Interviewer: The starting design is an antibody Fv against a quinohemoprotein amine dehydrogenase alpha subunit domain-containing protein.

Target: MFDRIDYLRVLPEHGMARLGGDPGPHPKGYQQFEAVAYHNGPDKTPGTADDIELGAVPVQWAIEEHIATLNDDDVRFVGSIDQKGFFTPNIEGPNPERRGNGNNYGDVNVVATYSGQGAERPVQARSRLIVTIPLYVIWQQQEVLPQR

Starting design: VH: DVQLQESGPSLVKPSQTLSLTCSVTGDSITSLFWSWIRKFPGNRLEYMGYVLSPGIAGYNPSLKSRISITRDTSKNQYYLDLNSVTTEDTATYYCANLTLDYWGQGTLVTVSA VL: DIVLTQSPATLSVTPGNSVSLSCRASQSVSSYLHWYQQKSHESPRLLIKYASILESGIPSRFRGRGRGTRFRLSINSVETEDFGMYFCQQSDIYPLTFGGGTKLEIK

In silico complex, binder last:
Amino acid sequence: MFDRIDYLRVLPEHGMARLGGDPGPHPKGYQQFEAVAYHNGPDKTPGTADDIELGAVPVQWAIEEHIATLNDDDVRFVGSIDQKGFFTPNIEGPNPERRGNGNNYGDVNVVATYSGQGAERPVQARSRLIVTIPLYVIWQQQEVLPQR
Amino acid sequence: DVQLQESGPSLVKPSQTLSLTCSVTGDSITSLFWSWIRKFPGNRLEYMGYVLSPGIAGYNPSLKSRISITRDTSKNQYYLDLNSVTTEDTATYYCANLTLDYWGQGTLVTVSA
Amino acid sequence: DIVLTQSPATLSVTPGNSVSLSCRASQSVSSYLHWYQQKSHESPRLLIKYASILESGIPSRFRGRGRGTRFRLSINSVETEDFGMYFCQQSDIYPLTFGGGTKLEIK
Repeated sequence: MFDRIDYLRVLPEHGMARLGGDPGPHPKGYQQFEAVAYHNGPDKTPGTADDIELGAVPVQWAIEEHIATLNDDDVRFVGSIDQKGFFTPNIEGPNPERRGNGNNYGDVNVVATYSGQGAERPVQARSRLIVTIPLYVIWQQQEVLPQR
Repeated sequence: DVQLQESGPSLVKPSQTLSLTCSVTGDSITSLFWSWIRKFPGNRLEYMGYVLSPGIAGYNPSLKSRISITRDTSKNQYYLDLNSVTTEDTATYYCANLTLDYWGQGTLVTVSA
Repeated sequence: DIVLTQSPATLSVTPGNSVSLSCRASQSVSSYLHWYQQKSHESPRLLIKYASILESGIPSRFRGRGRGTRFRLSINSVETEDFGMYFCQQSDIYPLTFGGGTKLEIK
């Protein structure tokens, strides 16, 4: 019997990926996400010192527009996340399918949904993901390569 | 449409901090990188840096000891602070988006005693 | 830093004629070279991105070409509104840099 899952956190809470790969000169910068489940503990209050970290759990992964009311199409172009939480960014460069031959950059929410044991209803959590052009990521973030 | 507008003092004394504001309309500053560029007399352009979020900014190495770029998402504004200015910092200052396809109108800042 | 050398510094042309502006990079910038126009008392305006992609709303008389270290901006049948400064800018290697500009003026 599993412990009750009260909420999730998606880590990192501020993800970053980098467009790249063939045929361009810059490698892709990938982002792995993890969904960590929590139990509120005796005081039943989320985010308190008595919360219990239950560890990483398998979830359904998706991406959605970061600001839902904006007329934004980032989800179509930035890349994709697999069901292990691994985000693969798109190629870098002008995209004829995007308005004005726009590059594939943007920002999205990564959504984790848990519907397994210990949850009476689906539990969701989100992380912000910025998918940027190569120049800016080189300044701040070391590349993380997938272990396949 | 995205629009950017610079504001701040037009005259700053040497050794002081130059502080400018970029006001953004038509998009949220939380969704993109936001940049500062300056144009010196004689038509030389210099990319100064960008801000993405609190604690995440990138600066031209020529300026990194003097420059700070920050933002206030509640006001949809971002800011340039350039410390210890000299007359060589006299320029027209522009704010712009990530891909440099939207620019503000520019503001001339003169550094003089 | 990548140095972008634009030539000529000044180009005088009679409206209706065609011109070509040059931008040379100190090392390869792949196709990460962009062109801007700046008229008097205006902000820079993006014309061409990634060497050859015309920005939306820019007249088709503007054409870009090049890769690596050598780039050109062509203006077919120059119109009176085309006079002003033209800058190239690279985005391949940190920090971003601009060329010194070419002034296009009426002959």

How does it sit?

Designer: Heavy-chain Phe33, Tyr50 and Leu98 gather around target Tyr136, with Leu98 also reaching target Tyr105. Light-chain Tyr32 and Tyr50 hydrogen-bond to target Glu92 in a loop. All structures and binding effects here are computed, and none has been tested experimentally. Numbering runs sequentially along each chain, and residues without a chain label belong to the target.

Interviewer: What happens with heavy-chain p.Leu32Val and p.Tyr50Phe?

Designer: The pair is predicted to be harmless, leaving the starting design as the reference. In CDR-H1, valine trades leucine's contact with Tyr105 for Asp107 and Ile130 as the antibody repositions. In CDR-H2, phenylalanine still rests against Tyr136 but lacks the hydroxyl that bonded to its backbone, suggesting that bond is dispensable here.

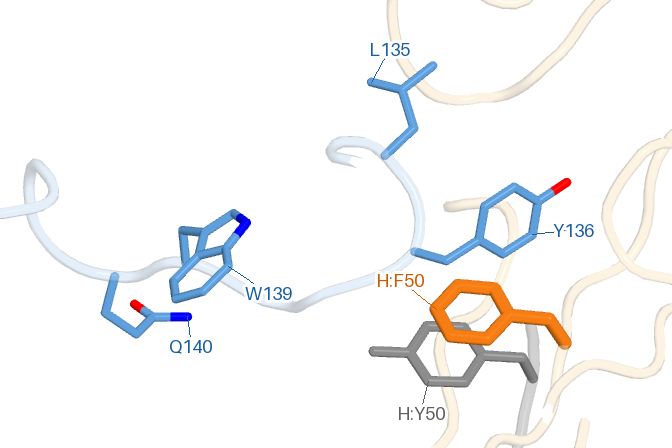
Heavy-chain p.Tyr50Phe near Leu135 and Tyr136, with the old side chain gray, the new one orange and target residues blue. Each close-up shows one of several predicted models, with close polar atoms joined by dashes; the text follows the consensus of the predictions, so the two can differ.

Interviewer: And heavy-chain p.Leu52Asn with light-chain p.Tyr32Asn?

Designer: Predicted affinity decreases sharply, and no reliable binding arrangement emerges. Heavy-chain Leu52 normally covers Ile130, while light-chain Tyr32 lies against Pro25, His26 and Glu92. Small, polar asparagine probably replaces those surfaces poorly, though either substitution could be responsible.

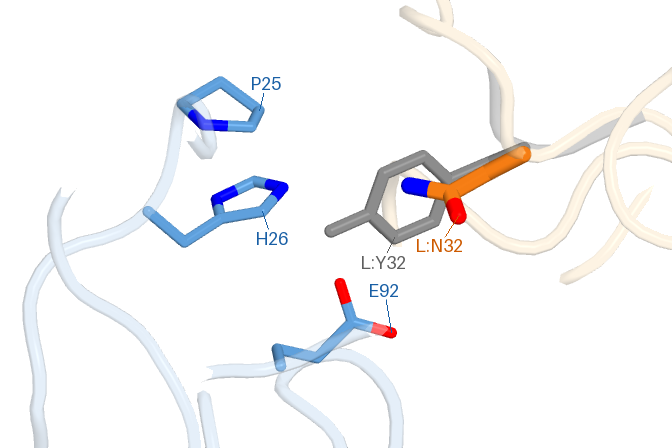
Light-chain p.Tyr32Asn with Pro25, His26 and Glu92.

Interviewer: What about heavy-chain p.Phe33Val and p.Gly58Ser, plus light-chain p.Ser30Val and p.Ser91Thr?

Designer: They are predicted to weaken binding greatly, and the antibody cannot be placed with confidence. Heavy-chain Phe33 spans Ile130, Thr132 and Tyr136 in the reference, while the other positions touch little or nothing. Losing its ring is a plausible but unproven cause.

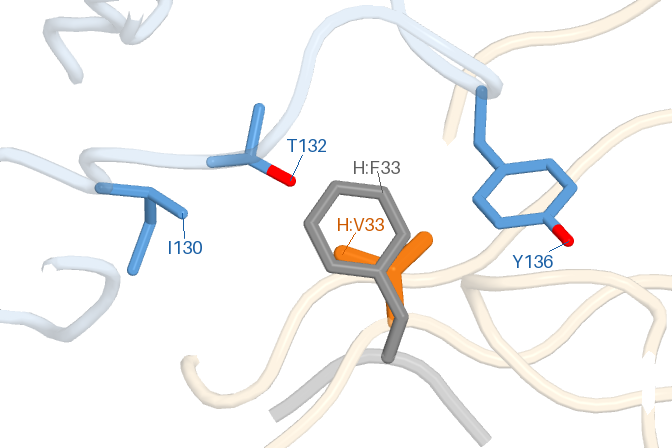
Heavy-chain p.Phe33Val with Ile130, Thr132 and Tyr136.

Interviewer: How do heavy-chain p.Leu32His and p.Gly58Arg fare?

Designer: They underperform badly in silico, with no trustworthy complex to inspect. Histidine replaces a nonpolar contact with Tyr105, and arginine adds bulk and charge where glycine has no lasting target contact. Either might be hard to accommodate.

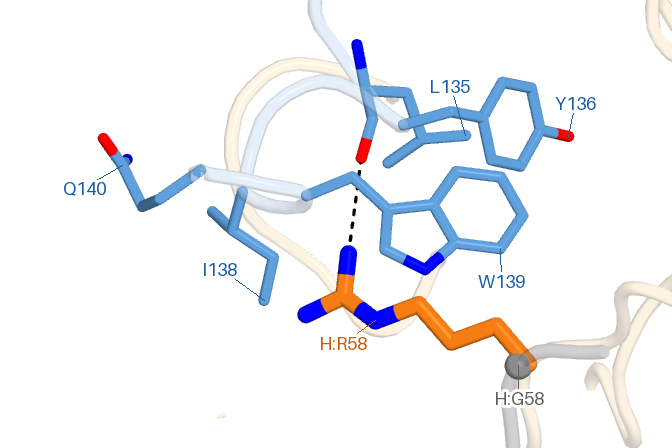
Heavy-chain p.Gly58Arg with Leu135, Tyr136, Ile138 and Trp139.

Interviewer: Take heavy-chain p.Leu32Gly, p.Leu98Phe and p.Thr99Glu, with light-chain p.Ser30Asp.

Designer: This set is predicted to diminish binding. Heavy-chain Gly32 gives up Tyr105 and only grazes Asp107, and light-chain Asp30 loses serine's faint touch on Pro25. In CDR-H3, phenylalanine and glutamate keep their predecessors' partners. Placing a charge against the Tyr105 ring may be costly, but the contacts don't settle it.

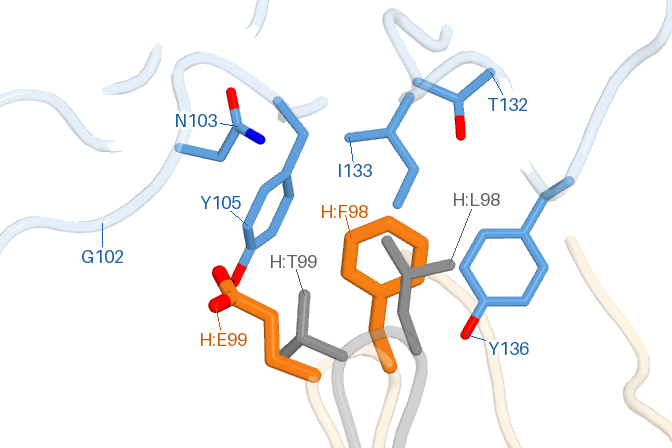
Heavy-chain p.Leu98Phe and p.Thr99Glu with Tyr105, Ile133 and Tyr136.

Interviewer: What comes of heavy-chain p.Trp34Leu and light-chain p.Leu96Gln?

Designer: Predicted affinity increases, and this becomes the reference. Heavy-chain position 34 stays out of contact, and the CDR-L3 glutamine meets Leu135 as leucine does. The antibody resettles, however: heavy-chain Phe33 leaves Thr132 for Tyr105 and Gly106, and heavy-chain Ser53 hydrogen-bonds to Asp107, while backbone-mediated bonds to Arg128 and Tyr136 disappear. The benefit may be indirect, through how the loops sit.

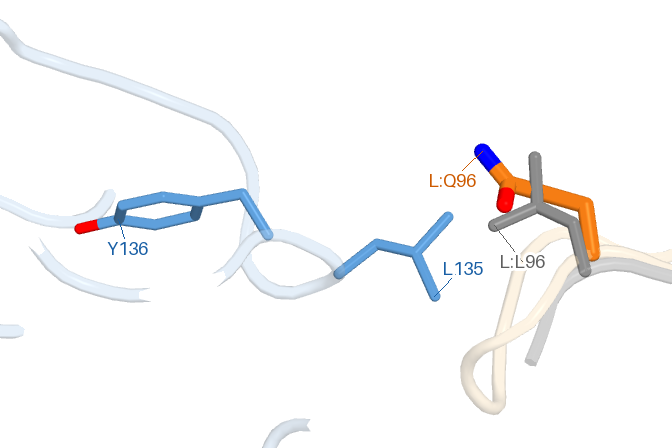
Light-chain p.Leu96Gln with Leu135 and Tyr136.

Interviewer: From there, what do heavy-chain p.Phe33Leu and p.Leu98Pro do?

Designer: Predicted affinity holds about level, so the reference stays. Leucine meets Tyr136 instead of phenylalanine's Tyr105, Gly106 and Ile130. Proline gives up Ile133 but reaches Tyr105 and makes a backbone hydrogen bond with Tyr136. The two nonpolar replacements seem to redistribute coverage as the antibody moves.

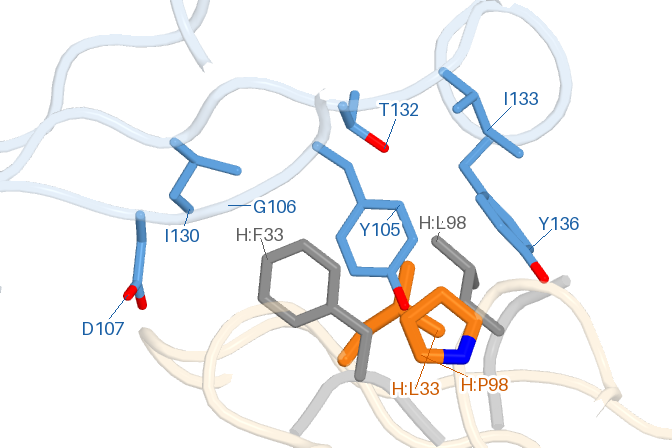
Heavy-chain p.Phe33Leu and p.Leu98Pro with Tyr105, Ile130, Ile133 and Tyr136.

Interviewer: And heavy-chain p.Leu98Ile with light-chain p.Asp92Tyr?

Designer: Together they are predicted to strengthen binding, and both enter the reference. Isoleucine exchanges Ile133 for Tyr105 and Tyr136, with a backbone hydrogen bond to the latter. In CDR-L3, aspartate's hydrogen bond to His26 gives way to a tyrosine lying against Pro25 and His26, rings that plausibly suit an aromatic partner. Heavy-chain Tyr50 also regains its bond to the Tyr136 backbone.

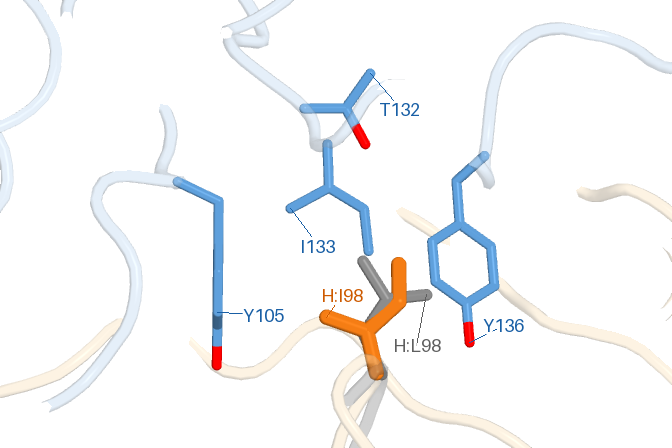
Heavy-chain p.Leu98Ile with Tyr105, Ile133 and Tyr136.

Interviewer: What if heavy-chain p.Ile98Leu and light-chain p.Gln96Leu restore the original leucines?

Designer: The reversal is predicted to be harmless, and the reference is unchanged. Heavy-chain Leu98 touches Tyr105, Ile133 and Tyr136 without the backbone bond. Light-chain Leu96 keeps Leu135 but drops the hydrogen bond glutamine now makes to Tyr136. This hints that the earlier gains owe more to heavy-chain Leu34 and light-chain Tyr92, though neither is tried alone.

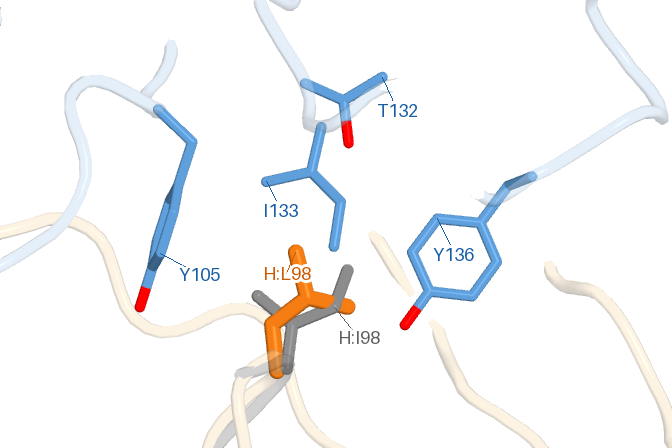
Heavy-chain p.Ile98Leu with Tyr105, Ile133 and Tyr136.

Interviewer: Consider heavy-chain p.Leu32Gly, p.Gly55Glu and p.Ala57Pro, with light-chain p.Ser91Gly.

Designer: This trial outperforms the reference in silico and replaces it, carrying all four forward. The heavy-chain positions make no persistent target contact before or after, and the light-chain one just brushes Leu135. Elsewhere, heavy-chain Ile29 gains a backbone hydrogen bond with Tyr105, and heavy-chain Ser31 settles against that residue. Glycine and proline alter backbone flexibility, so loop shape may explain it. Heavy-chain Gly32 also appears in an earlier unfavorable set, so context probably matters.

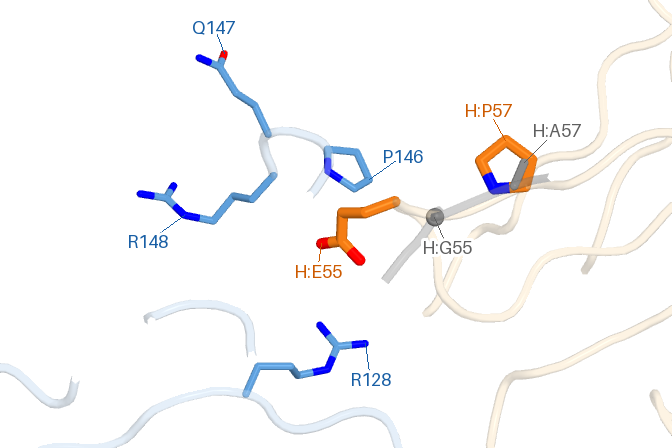
Heavy-chain p.Gly55Glu and p.Ala57Pro with Arg128, Pro146, Gln147 and Arg148.

Interviewer: How about heavy-chain p.Tyr50His and light-chain p.Tyr50Arg?

Designer: They are predicted to be very harmful. Histidine still touches and hydrogen-bonds to Tyr136. The CDR-L2 arginine forms a salt bridge with Glu92 but abandons tyrosine's contacts with Gly93 and Pro94 and its bond to Asn103. Charge pairing may be poor compensation for a ring that fits this loop, although the histidine could contribute too.

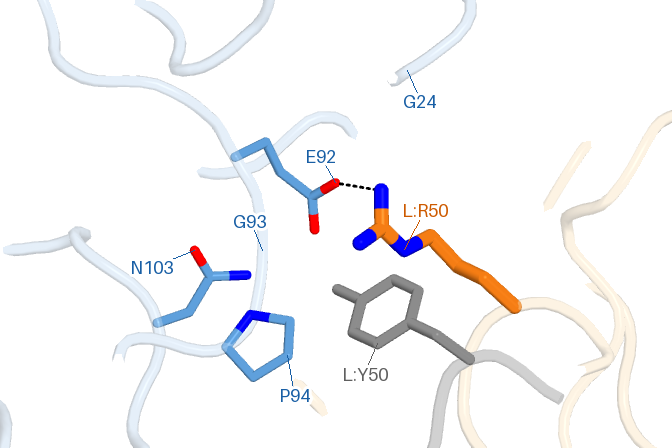
Light-chain p.Tyr50Arg with Glu92, Gly93, Pro94 and Asn103.

Interviewer: What follows from heavy-chain p.Ser35Val and p.Glu55Pro, plus light-chain p.Ile53Val and p.Gln96Arg?

Designer: Predicted affinity decreases steeply. Light-chain Arg96 rests on Tyr136, losing glutamine's hydrogen bond there and its Leu135 contact, while light-chain Val53 meets Asn101 instead of Pro94. Neither new heavy-chain residue engages the target. The antibody shifts, and CDR-H1 loses bonds to Asp74 and Tyr105. A long, charged arginine may fit this largely nonpolar spot badly.

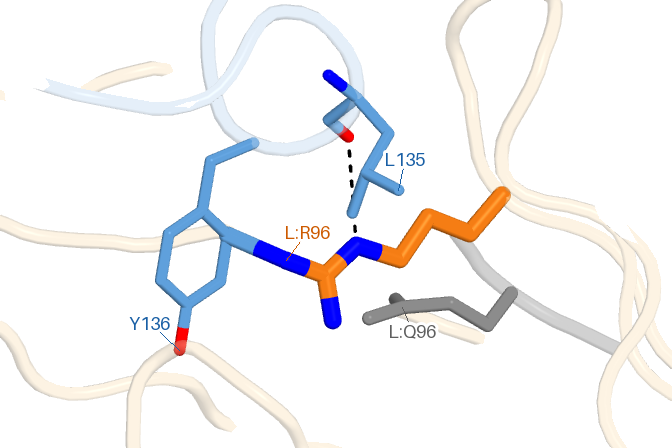
Light-chain p.Gln96Arg with Leu135 and Tyr136.

Interviewer: And heavy-chain p.Ser28Pro, p.Leu52Ile, p.Glu55Leu and p.Asn97Gln?

Designer: The combination underperforms in silico. Proline gains a backbone bond with Arg99, isoleucine keeps the Thr132 contact, and the new leucine stays clear of the target. Glutamine, longer than asparagine, loses the CDR-H3 hydrogen bond to Tyr105, and heavy-chain Ile29 and Ser31 let go of that residue too. The looser hold there may explain the decline.

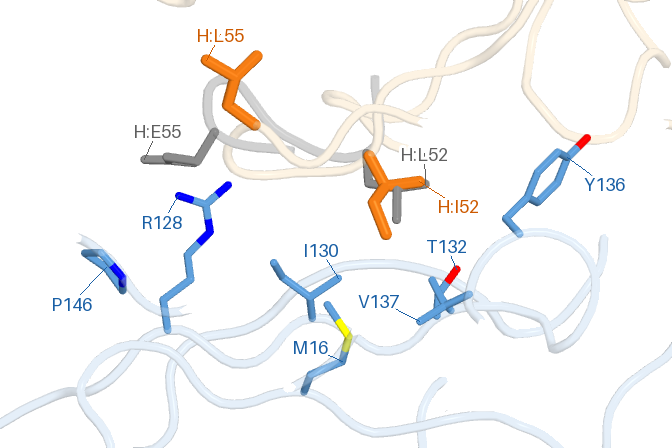
Heavy-chain p.Leu52Ile and p.Glu55Leu with Met16, Arg128, Ile130 and Thr132.

Interviewer: What about heavy-chain p.Asp27Glu, p.Thr30Asp, p.Ser31Leu and p.Ser53Ala?

Designer: These are predicted to weaken binding. Glutamate remains peripheral, but the new aspartate sits near Asp107, where like charges probably repel. Leucine loses serine's bond to Asp74 and contact with Tyr105, and alanine loses the other serine's bond to Arg128. Both replacements lack the hydroxyl suited to those charged partners.

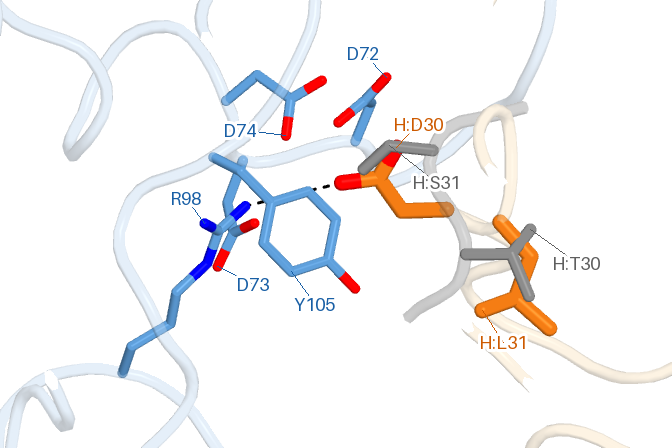
Heavy-chain p.Ser31Leu and p.Thr30Asp with Asp74 and Tyr105, the old binder overlaid on the new pose.

Interviewer: How do heavy-chain p.Asp27Ile and p.Thr99Trp compare?

Designer: They are predicted to diminish binding severely. Isoleucine picks up Thr69, and tryptophan adds Tyr136 to threonine's Tyr105 and Ile133. Yet the antibody moves, and CDR-H1 again loses its hold on Asp74 and Tyr105. The bulky ring may be displacing its neighbors, although the isoleucine cannot be excluded.

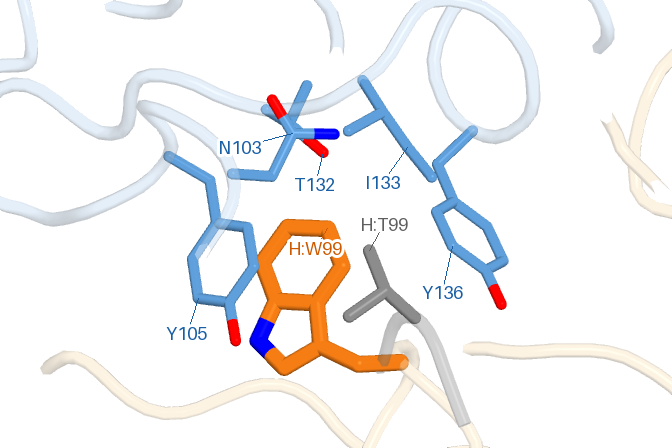
Heavy-chain p.Thr99Trp with Tyr105, Ile133 and Tyr136.

Interviewer: And heavy-chain p.Ser31Asn and p.Phe33His, with light-chain p.Tyr50Lys and p.Tyr94Glu?

Designer: Predicted affinity decreases drastically, leaving no dependable placement. In the reference, the serine bonds to Asp74, the phenylalanine covers Tyr105 through Asp107 and Ile130, and the light-chain tyrosines engage the Glu92 loop and Leu135 with Tyr136, respectively. Making these aromatic positions more polar or charged probably removes too much nonpolar contact at once.

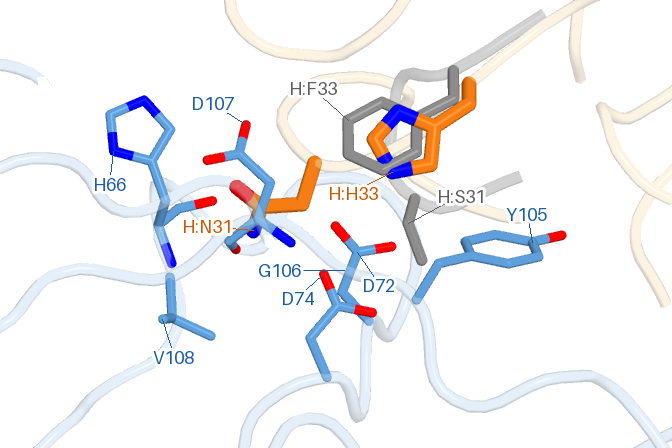
Heavy-chain p.Ser31Asn and p.Phe33His with Asp74, Tyr105 and Asp107, the variant overlaid on the earlier pose.

Interviewer: Which design comes out best?

Designer: The standing reference, whose predicted binding far exceeds the starting design's, with a confidently modeled interface. It carries heavy-chain p.Leu32Gly, p.Trp34Leu, p.Gly55Glu, p.Ala57Pro and p.Leu98Ile, and light-chain p.Ser91Gly, p.Asp92Tyr and p.Leu96Gln.

Final design: VH: DVQLQESGPSLVKPSQTLSLTCSVTGDSITSGFLSWIRKFPGNRLEYMGYVLSPEIPGYNPSLKSRISITRDTSKNQYYLDLNSVTTEDTATYYCANITLDYWGQGTLVTVSA VL: DIVLTQSPATLSVTPGNSVSLSCRASQSVSSYLHWYQQKSHESPRLLIKYASILESGIPSRFRGRGRGTRFRLSINSVETEDFGMYFCQQGYIYPQTFGGGTKLEIK

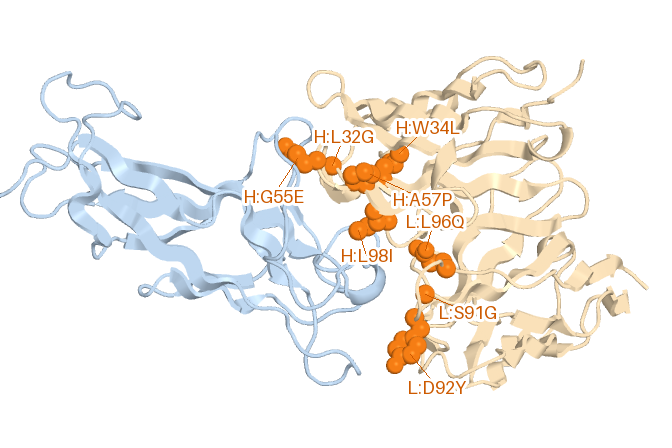
The whole final complex, with the target pale blue, the binder pale orange and side chains that differ from the start as orange spheres.

Interviewer: So what does this target want?

Designer: The predictions favor nonpolar coverage of Tyr105, Ile130 and Tyr136, using phenylalanine at heavy-chain 33, isoleucine or leucine at heavy-chain 98, and tyrosine or phenylalanine at heavy-chain 50. They favor light-chain tyrosines at 32 and 92 against Pro25 and His26, at 50 against the Glu92 loop, and at 94 against Leu135. Small polar residues complete the fit: heavy-chain Ser31 for Asp74, heavy-chain Ser53 for Arg128, and heavy-chain Asn97 for Tyr105.

They disfavor trading those rings for small or charged side chains, placing acid near Asp107, putting tryptophan or glutamate at heavy-chain 99 or arginine at light-chain 96, and loosening CDR-H1 from Tyr105. Because every trial combines substitutions, each single-position preference remains an inference.